The surface this nanobody covers is a group of loops and neighboring strands on an acylphosphatase from Thermotogae. It combines a glycine-rich loop, an adjacent pair of methionines and positively charged arginines. All structures and outcomes here, whether gains, losses or ties, are computational predictions, not measurements.

Target sequence: MKASYKVLISGRVQGVGFRNFAYRRARKLGVCGYVRNLSDGRVEIVVSGNKSAVDSFLEDVKRGPMMARVADVEIDPVDVPDISGFIIE

Starting nanobody sequence: QVQLQESGGGLVQAGGSLRLSCAASGSDSIPAFMDWDRQAPGKQRELVATISSDGGTFYADSVKGRFTISRDNAKNTVYLQMNSLKPEDTAVYYCNAVEAYSEEYYTEYWGQGTQVTVSS

Predicted complex (target, then binder):
């Protein structure tokens, strides 16, 4: 079963290694998509893959890397993304 | 060793304003982050606002539009301008500084806190 989400992460989340953290977790779990910093201070992730792997990825992201303070996570279903691999934009 | 000194707390009527200050001393480096947290009686401490060394900011939804965090690098001081205060803002406000050596090695320092009381 496949799942695809757009994820918006708020808090002390930029400048804490979040994009590299997301990349490493995505590679380990075998999910596809991207991560980028938004100009409003949030981190945006699009993630797609096997539902079990995507769910594990989302739990890691809700925690964040050690220096992060995640205050809120918005998760919305999206149409199937067309991205191969997981990239930092 | 970093030392943090908060000031500017006090008693204010609802709708009023306060400006908190937090002066950092004892370090030659600019902290990667300086945060304001608050803790109301019987509640858990919560992140109110953060400012990074390059000026990026975050605000909790409960204060967005009312509070502004800023920093003065010449004075090594961070400020929290609190406008349109509500009784729900009553708490001890704590300053925090993060000195980061890498993404995995950092030290946090906390001030002793300053009381803000907003009367209805």
């Amino acid at each position: 079963m496949k799942a695809s989400y757009k994820v918006l992460i708020s808090g002390r989340v930029q400048g804490v290694g979040f994009r590299n953290f997301a990349y490493r977790r995505a590679r380990k779990l075998g999910v596809c998509g991207y991560v980028r910093n938004l100009s409003d201070g949030r981190v945006e992730i699009v993630v797609s893959g096997n539902k079990s792997a995507v769910d594990s990825f989302l739990e890691d992201v809700k925690r964040g890397p050690m220096m992060a303070r995640v205050a809120d996570v918005e998760i919305d279903p999206v149409d199937v993304p067309d991205i191969s691999g997981f990239i930092i934009e | 060793q970093v030392q943090l000194q908060e000031s500017g707390g006090g008693l204010v009527q609802a709708g009023g304003s306060l400006r908190l200050s937090c002066a950092a001393s004892g370090s030659d480096s600019i902290p990667a982050f300086m945060d304001w947290d608050r803790q109301a009686p019987g509640k858990q401490r919560e992140l109110v606002a953060t400012i990074s060394s390059d000026g990026g900011t975050f605000y909790a939804d409960s204060v967005k539009g009312r509070f502004t965090i800023s920093r003065d690098n010449a004075k090594n001081t961070v400020y929290l301008q609190m406008n349109s205060l509500k009784p729900e803002d009553t708490a001890v406000y704590y300053c925090n500084a993060v000195e980061a050596y890498s993404e995995e090695y950092y030290t946090e320092y906390w001030g002793q806190g300053t009381q803000v009381t907003v009367s209805s």

Residues are numbered sequentially along each chain, without an antibody numbering scheme. In the starting model, the binder's Asp35, Asp37 and Glu108 form salt bridges with the target's Arg12 and Arg69, while CDR3 lies over target Met66 and Met67. Every mutation is in the binder, and each variant is built on and compared with the running best, initially the starting design.

F33H, in CDR1, is strongly disfavored by the calculation. Phe33 rests against the target's Arg12, Gly15 and Val16, whereas the histidine variant cannot be placed reliably. A smaller, more polar ring may hold this patch less well in these surroundings.

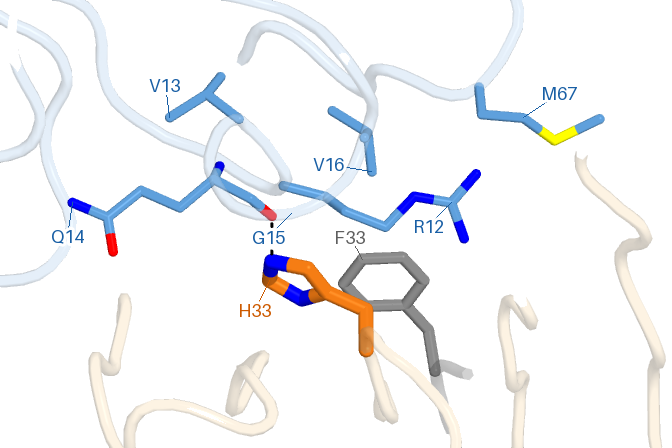
F33H near target Arg12, Gly15 and Val16, with the old side chain in gray, the new one in orange and target residues in blue. In every panel, a dashed line is a polar contact in that particular model; a bond that most other predictions lack is treated as absent in the text.

E103D, in CDR3, gives a poorer predicted binder. Glu103 lies against target Gly17, but Asp103 only grazes target Met67. Aspartate keeps the charge and is a methylene shorter, so the loss probably reflects reduced reach.

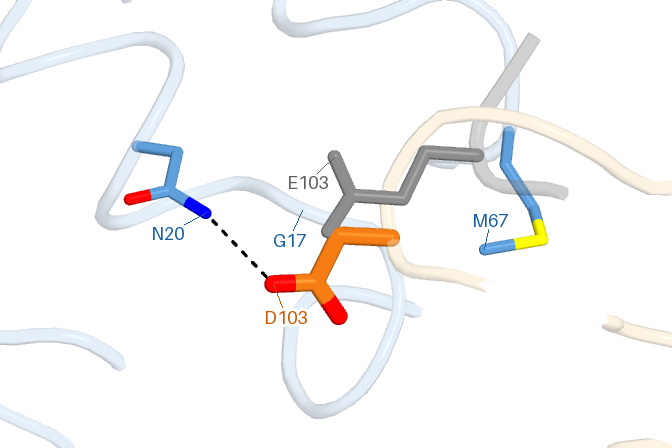
E103D with target Gly17, Asn20 and Met67.

F33Q is predicted to destabilize the complex severely, and the model settles on no dependable arrangement. Glutamine is flexible and polar, plausibly a poor substitute for a ring that covers target Gly15, Val16 and part of Arg12.

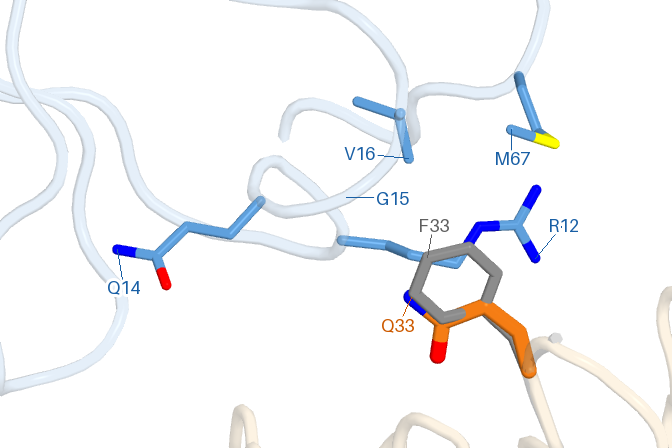
F33Q overlaid on the earlier design's pose, with target Arg12, Gly15 and Val16.

D35Q, F58T and A100L together make a much poorer predicted binder, with an uncertain binding mode. The mutations remove the charge that pairs with target Arg12 and Arg69, shrink the CDR2 side chain covering target Ser10, Gly11 and Ala71, and add bulk beside target Met67. Their separate effects cannot be distinguished.

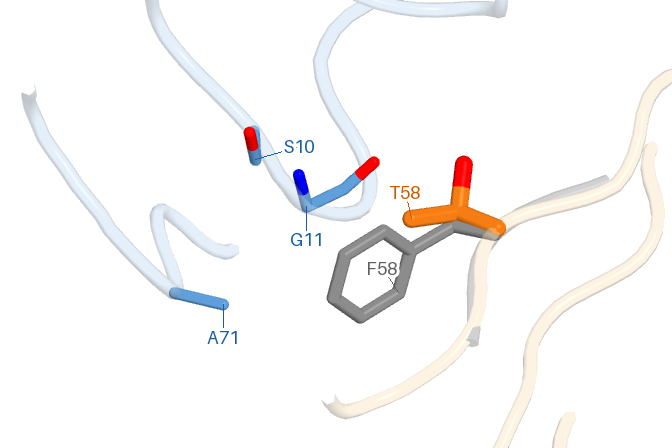
F58T overlaid on the earlier design's pose, with target Ser10, Gly11 and Ala71.

Y106R is heavily disfavored by the calculation. In CDR3, Tyr106 lies across target Met66 and Met67 and hydrogen-bonds to the Met66 backbone. With arginine, no trustworthy placement emerges. A positive side chain probably suits neither the nonpolar methionines nor a site already rich in arginine.

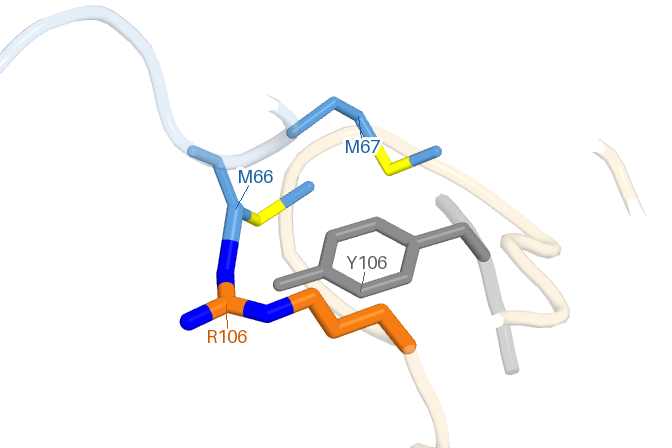
Y106R beside target Met66 and Met67.

With D35W, the complex is predicted to be greatly destabilized, and its geometry is left unresolved. Asp35, in CDR1, forms salt bridges with target Arg12 and Arg69. Tryptophan cannot supply that charge pairing, and its bulk may also crowd the arginines.

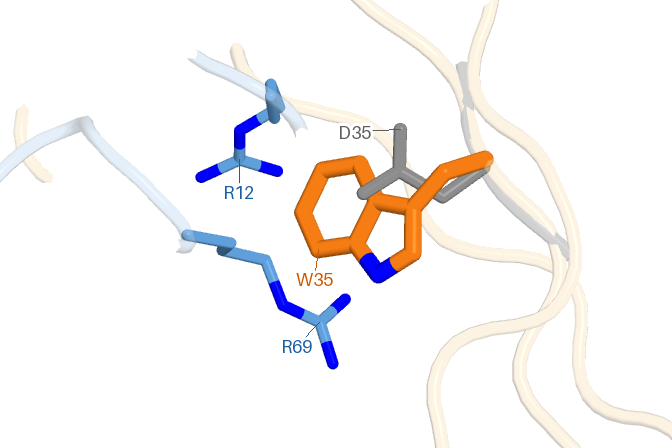
D35W overlaid on the earlier design's pose, with target Arg12 and Arg69.

The combination of D35E, N96F and A100G is a far poorer predicted binder and docks in no reliable way. Glutamate preserves the charge at position 35 but extends it, phenylalanine replaces an asparagine that just brushes target Arg12, and glycine removes the methyl group touching target Met67. Any of these could be responsible, so Glu35 cannot be judged alone.

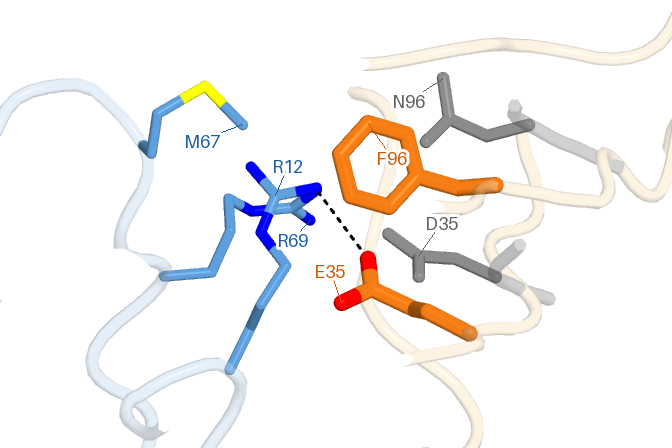
D35E and N96F with target Arg12, Met67 and Arg69.

The CDR2 mutation T50H is strongly disfavored by the calculation. Compact Thr50 sits against target Arg12, while the histidine variant has no well-defined placement. A ring may be awkward to accommodate so close to this arginine.

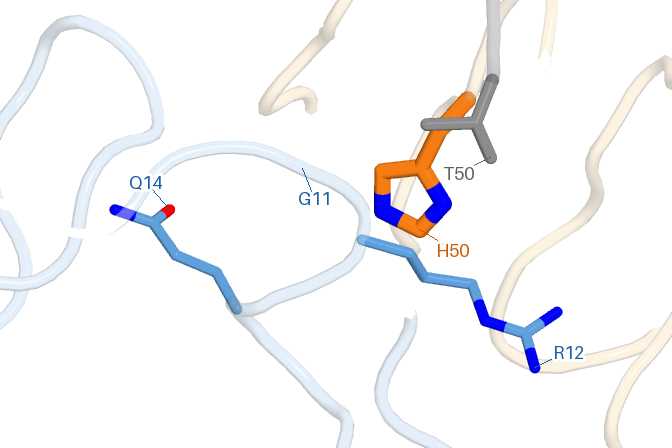
T50H with target Gly11, Arg12 and Gln14.

E103F is predicted to stabilize the complex and becomes the running best. Where glutamate meets only target Gly17, phenylalanine spreads across target Gly15, Val16, Gly17 and Met67. Glycines leave their backbone accessible to a flat ring, and valine and methionine offer nonpolar surface, which likely explains the gain.

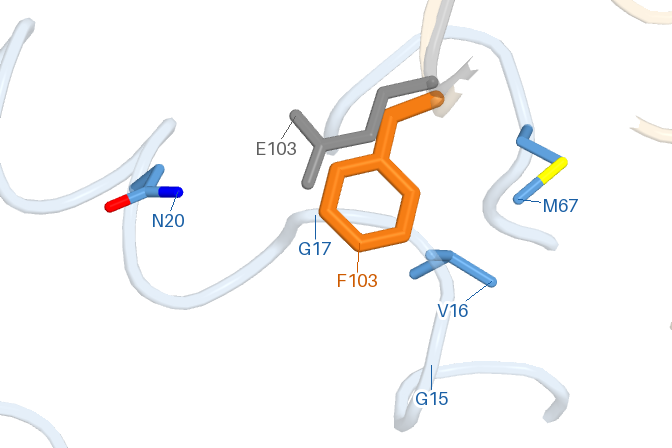
E103F with target Gly15, Val16, Gly17 and Met67.

T50Y gives a poorer predicted binder. Tyr50 keeps the contact with target Arg12 and adds a hydrogen bond to the backbone of target Gly11, but the binder's Phe103 loses target Met67. The larger side chain may shift the binder enough to cost more than the new bond provides.

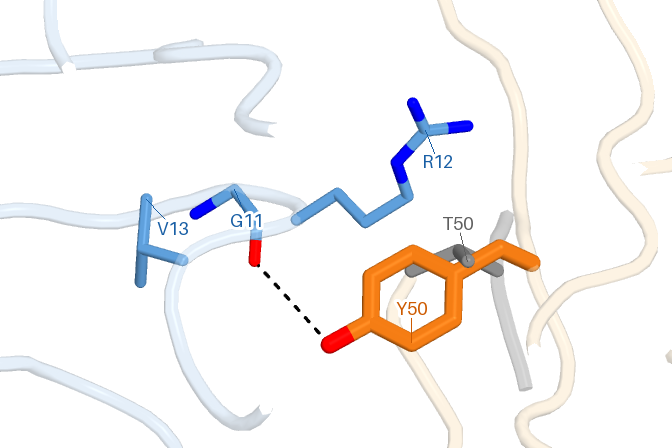
T50Y with target Gly11, Arg12 and Val13.

F33Q, now in the presence of Phe103, is again sharply disfavored by the calculation. Phe33 contacts target Arg12 and Val16 in the running best, and replacing it leaves the binder's position in doubt. The added CDR3 ring does not appear to compensate for glutamine here.

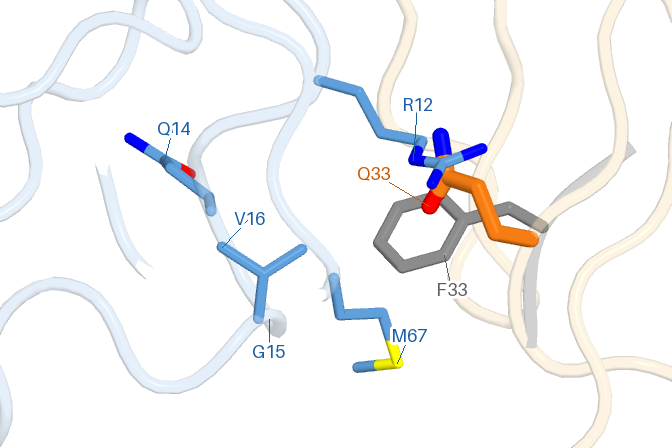
F33Q overlaid on the earlier design's pose, with target Arg12, Val16 and Met67.

F33H on this same background is predicted to destabilize the complex, though less drastically than it did the starting design. His33 retains target Arg12 and Val16 and hydrogen-bonds to the backbone of target Gln14. The binder's Leu47 gains target Gly11, but Phe103 again parts from target Met67, a loss that may outweigh the additions.

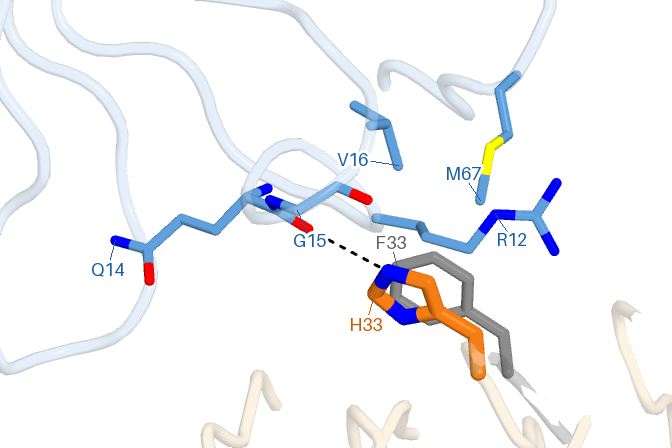
F33H with target Arg12, Gln14, Val16 and Met67.

G56V, in CDR2, yields a better predicted binder and is carried forward. Gly56 has no persistent contact with the target, and Val56 only skims target Gln14 and Gly41. Such faint contacts do not readily explain the result, although valine might restrict the loop's flexibility.

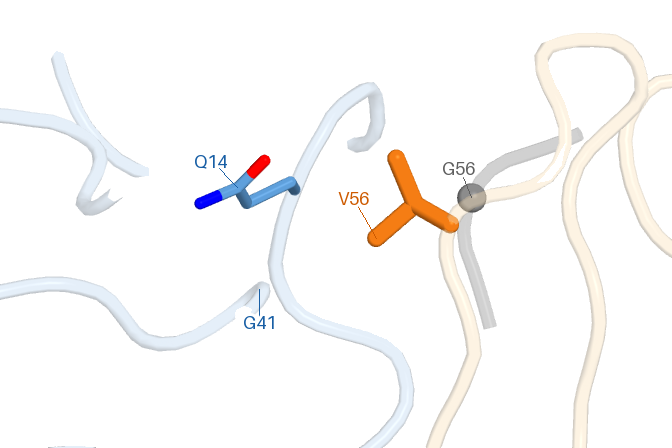
G56V with target Gln14 and Gly41.

F58W is favored by the calculation and joins Val56 and Phe103 in the running best. Tryptophan covers the same target residues as phenylalanine, Ser10, Gly11 and Ala71, and the binder's Leu47 now reaches Gly11 too. These small residues presumably leave room for the broader indole ring to bury more surface.

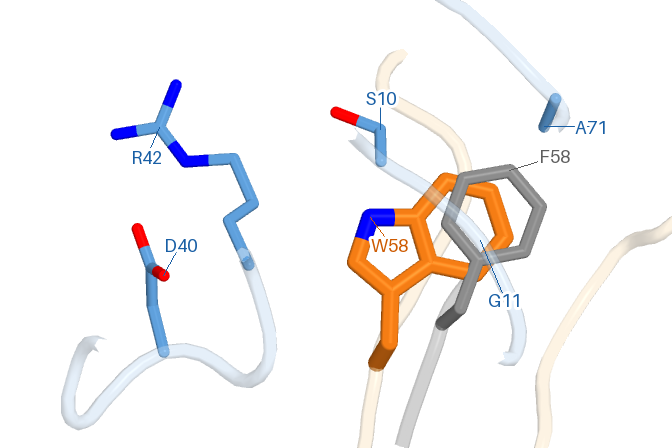
F58W with target Ser10, Gly11, Asp40, Arg42 and Ala71.

V98W, F103Q and Y106F together are predicted to destabilize the complex greatly, and no credible docking remains. All three positions contact target Met67 in the running best. The variant enlarges one side chain, replaces a ring with a polar amide and removes the tyrosine hydroxyl, a likely partner for the target's Met66 backbone. No single mutation can be assigned the loss.

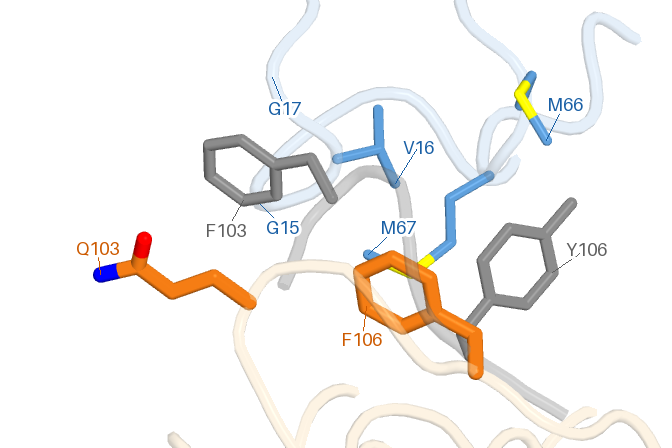
F103Q and Y106F overlaid on the earlier design's pose, with target Gly15, Val16, Gly17, Met66 and Met67.

F33W makes a much poorer predicted binder. Trp33 still touches target Arg12 but exchanges target Gly15 and Val16 for Gln14, and the binder's Phe103 loses target Met67. The indole seems too large to sit where the phenyl ring does.

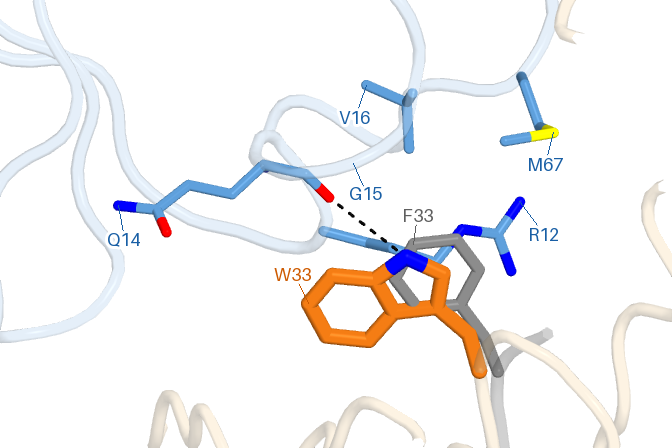
F33W with target Arg12, Gln14, Gly15, Val16 and Met67.

F33I leaves predicted binding essentially unchanged and is not retained. Isoleucine keeps target Arg12, gives up Gly15 and Val16, and reaches Met67, which the binder's Phe103 releases. Meanwhile, the binder's Leu47 gains target Arg12 and its Trp58 gains target Gly41. The rearranged contacts appear to balance, so a ring is not essential here, and losing the Phe103 contact is not always decisive.

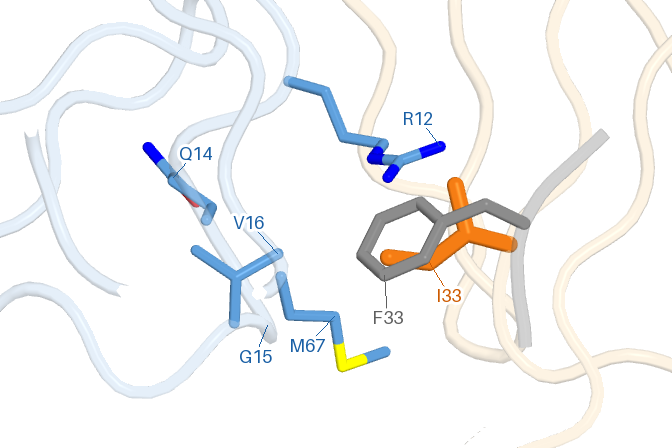
F33I with target Arg12, Gly15, Val16 and Met67.

P31F, F33H and Y105D together are favored by the calculation, and all three enter the running best. Positions 31 and 105 have no lasting target contact before or after. His33 keeps target Arg12, Gly15 and Val16 and adds a hydrogen bond to the Gly15 backbone, while the binder's Trp58 gains target Gly41 and Phe103 stays on target Met67. Histidine alone is disfavored on both earlier backgrounds, so its fit may depend on the surrounding sequence, and the gain belongs to the combination.

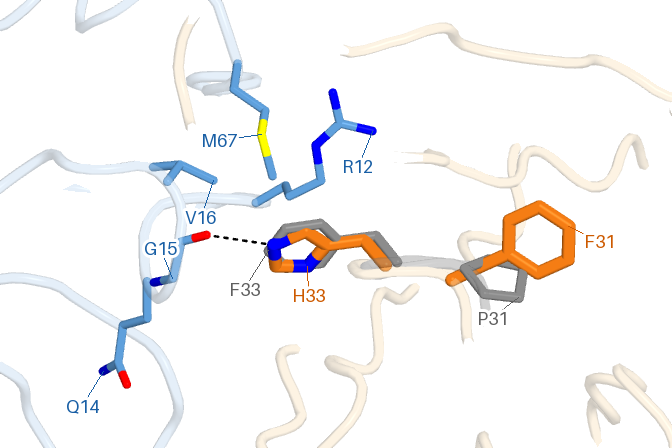
F33H and P31F with target Arg12, Gln14, Gly15, Val16 and Met67.

H33L, A100W and F103V combine to give a far poorer predicted binder. Leu33 retains only target Arg12, losing the backbone hydrogen bond, and Val103 makes no consistent target contact. Trp100 still meets target Met67, but the binder's Val98 no longer does. Uncovering the target's glycine-rich loop is a plausible cause, though the mutations are not separated.

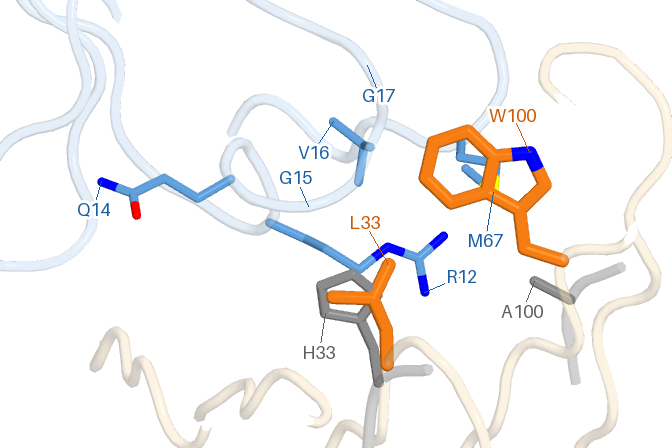
H33L and A100W with target Arg12, Gly15, Val16, Gly17 and Met67.

The best design overall carries P31F, F33H, G56V, F58W, E103F and Y105D. It is a far better predicted binder than the starting nanobody, and its interface is modelled with confidence.

Final nanobody sequence: QVQLQESGGGLVQAGGSLRLSCAASGSDSIFAHMDWDRQAPGKQRELVATISSDGVTWYADSVKGRFTISRDNAKNTVYLQMNSLKPEDTAVYYCNAVEAYSFEDYTEYWGQGTQVTVSS

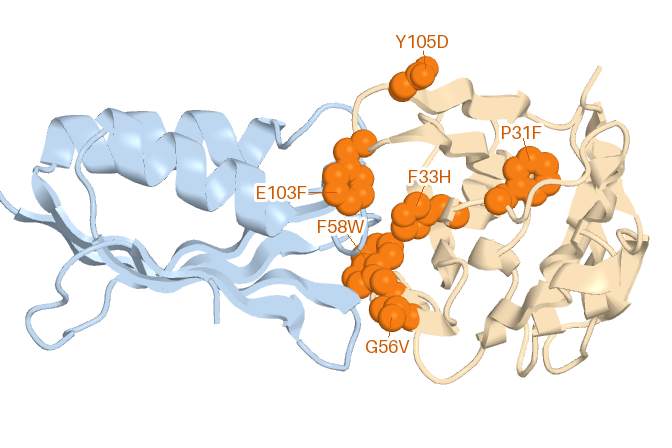
The whole final complex, with the target in pale blue, the binder in pale orange and side chains that differ from the start as orange spheres.

Against this target, the predictions favor acidic groups at the arginines and closely fitted rings over the glycines and methionines. In the final model, binder Asp35 pairs with target Arg12 and Arg69, Asp37 with Arg69, and Glu108 with Arg12. The binder's Asn96 hydrogen-bonds to Arg12, its compact Thr50 lies against that arginine, and its framework Leu47 and Trp110 flank Arg69.

The calculations prefer phenylalanine at binder position 103, spanning target Gly15 to Gly17 and Met67, and tryptophan at 58, over target Ser10, Gly11, Gly41 and Ala71. They support keeping Tyr106 for its nonpolar contacts and backbone hydrogen bond at target Met66, with small Val98 and Ala100 beside target Met67. Valine is preferred to glycine at 56 despite little direct contact. Position 33 suits a medium-sized side chain: phenylalanine, isoleucine where tested, or histidine in the final combination.

The predictions argue against glutamine or tryptophan at 33, tryptophan in place of Asp35, histidine or tyrosine at 50, aspartate at 103 and arginine at 106. They also suggest that a new hydrogen bond may bring no benefit if contacts elsewhere are lost to make it.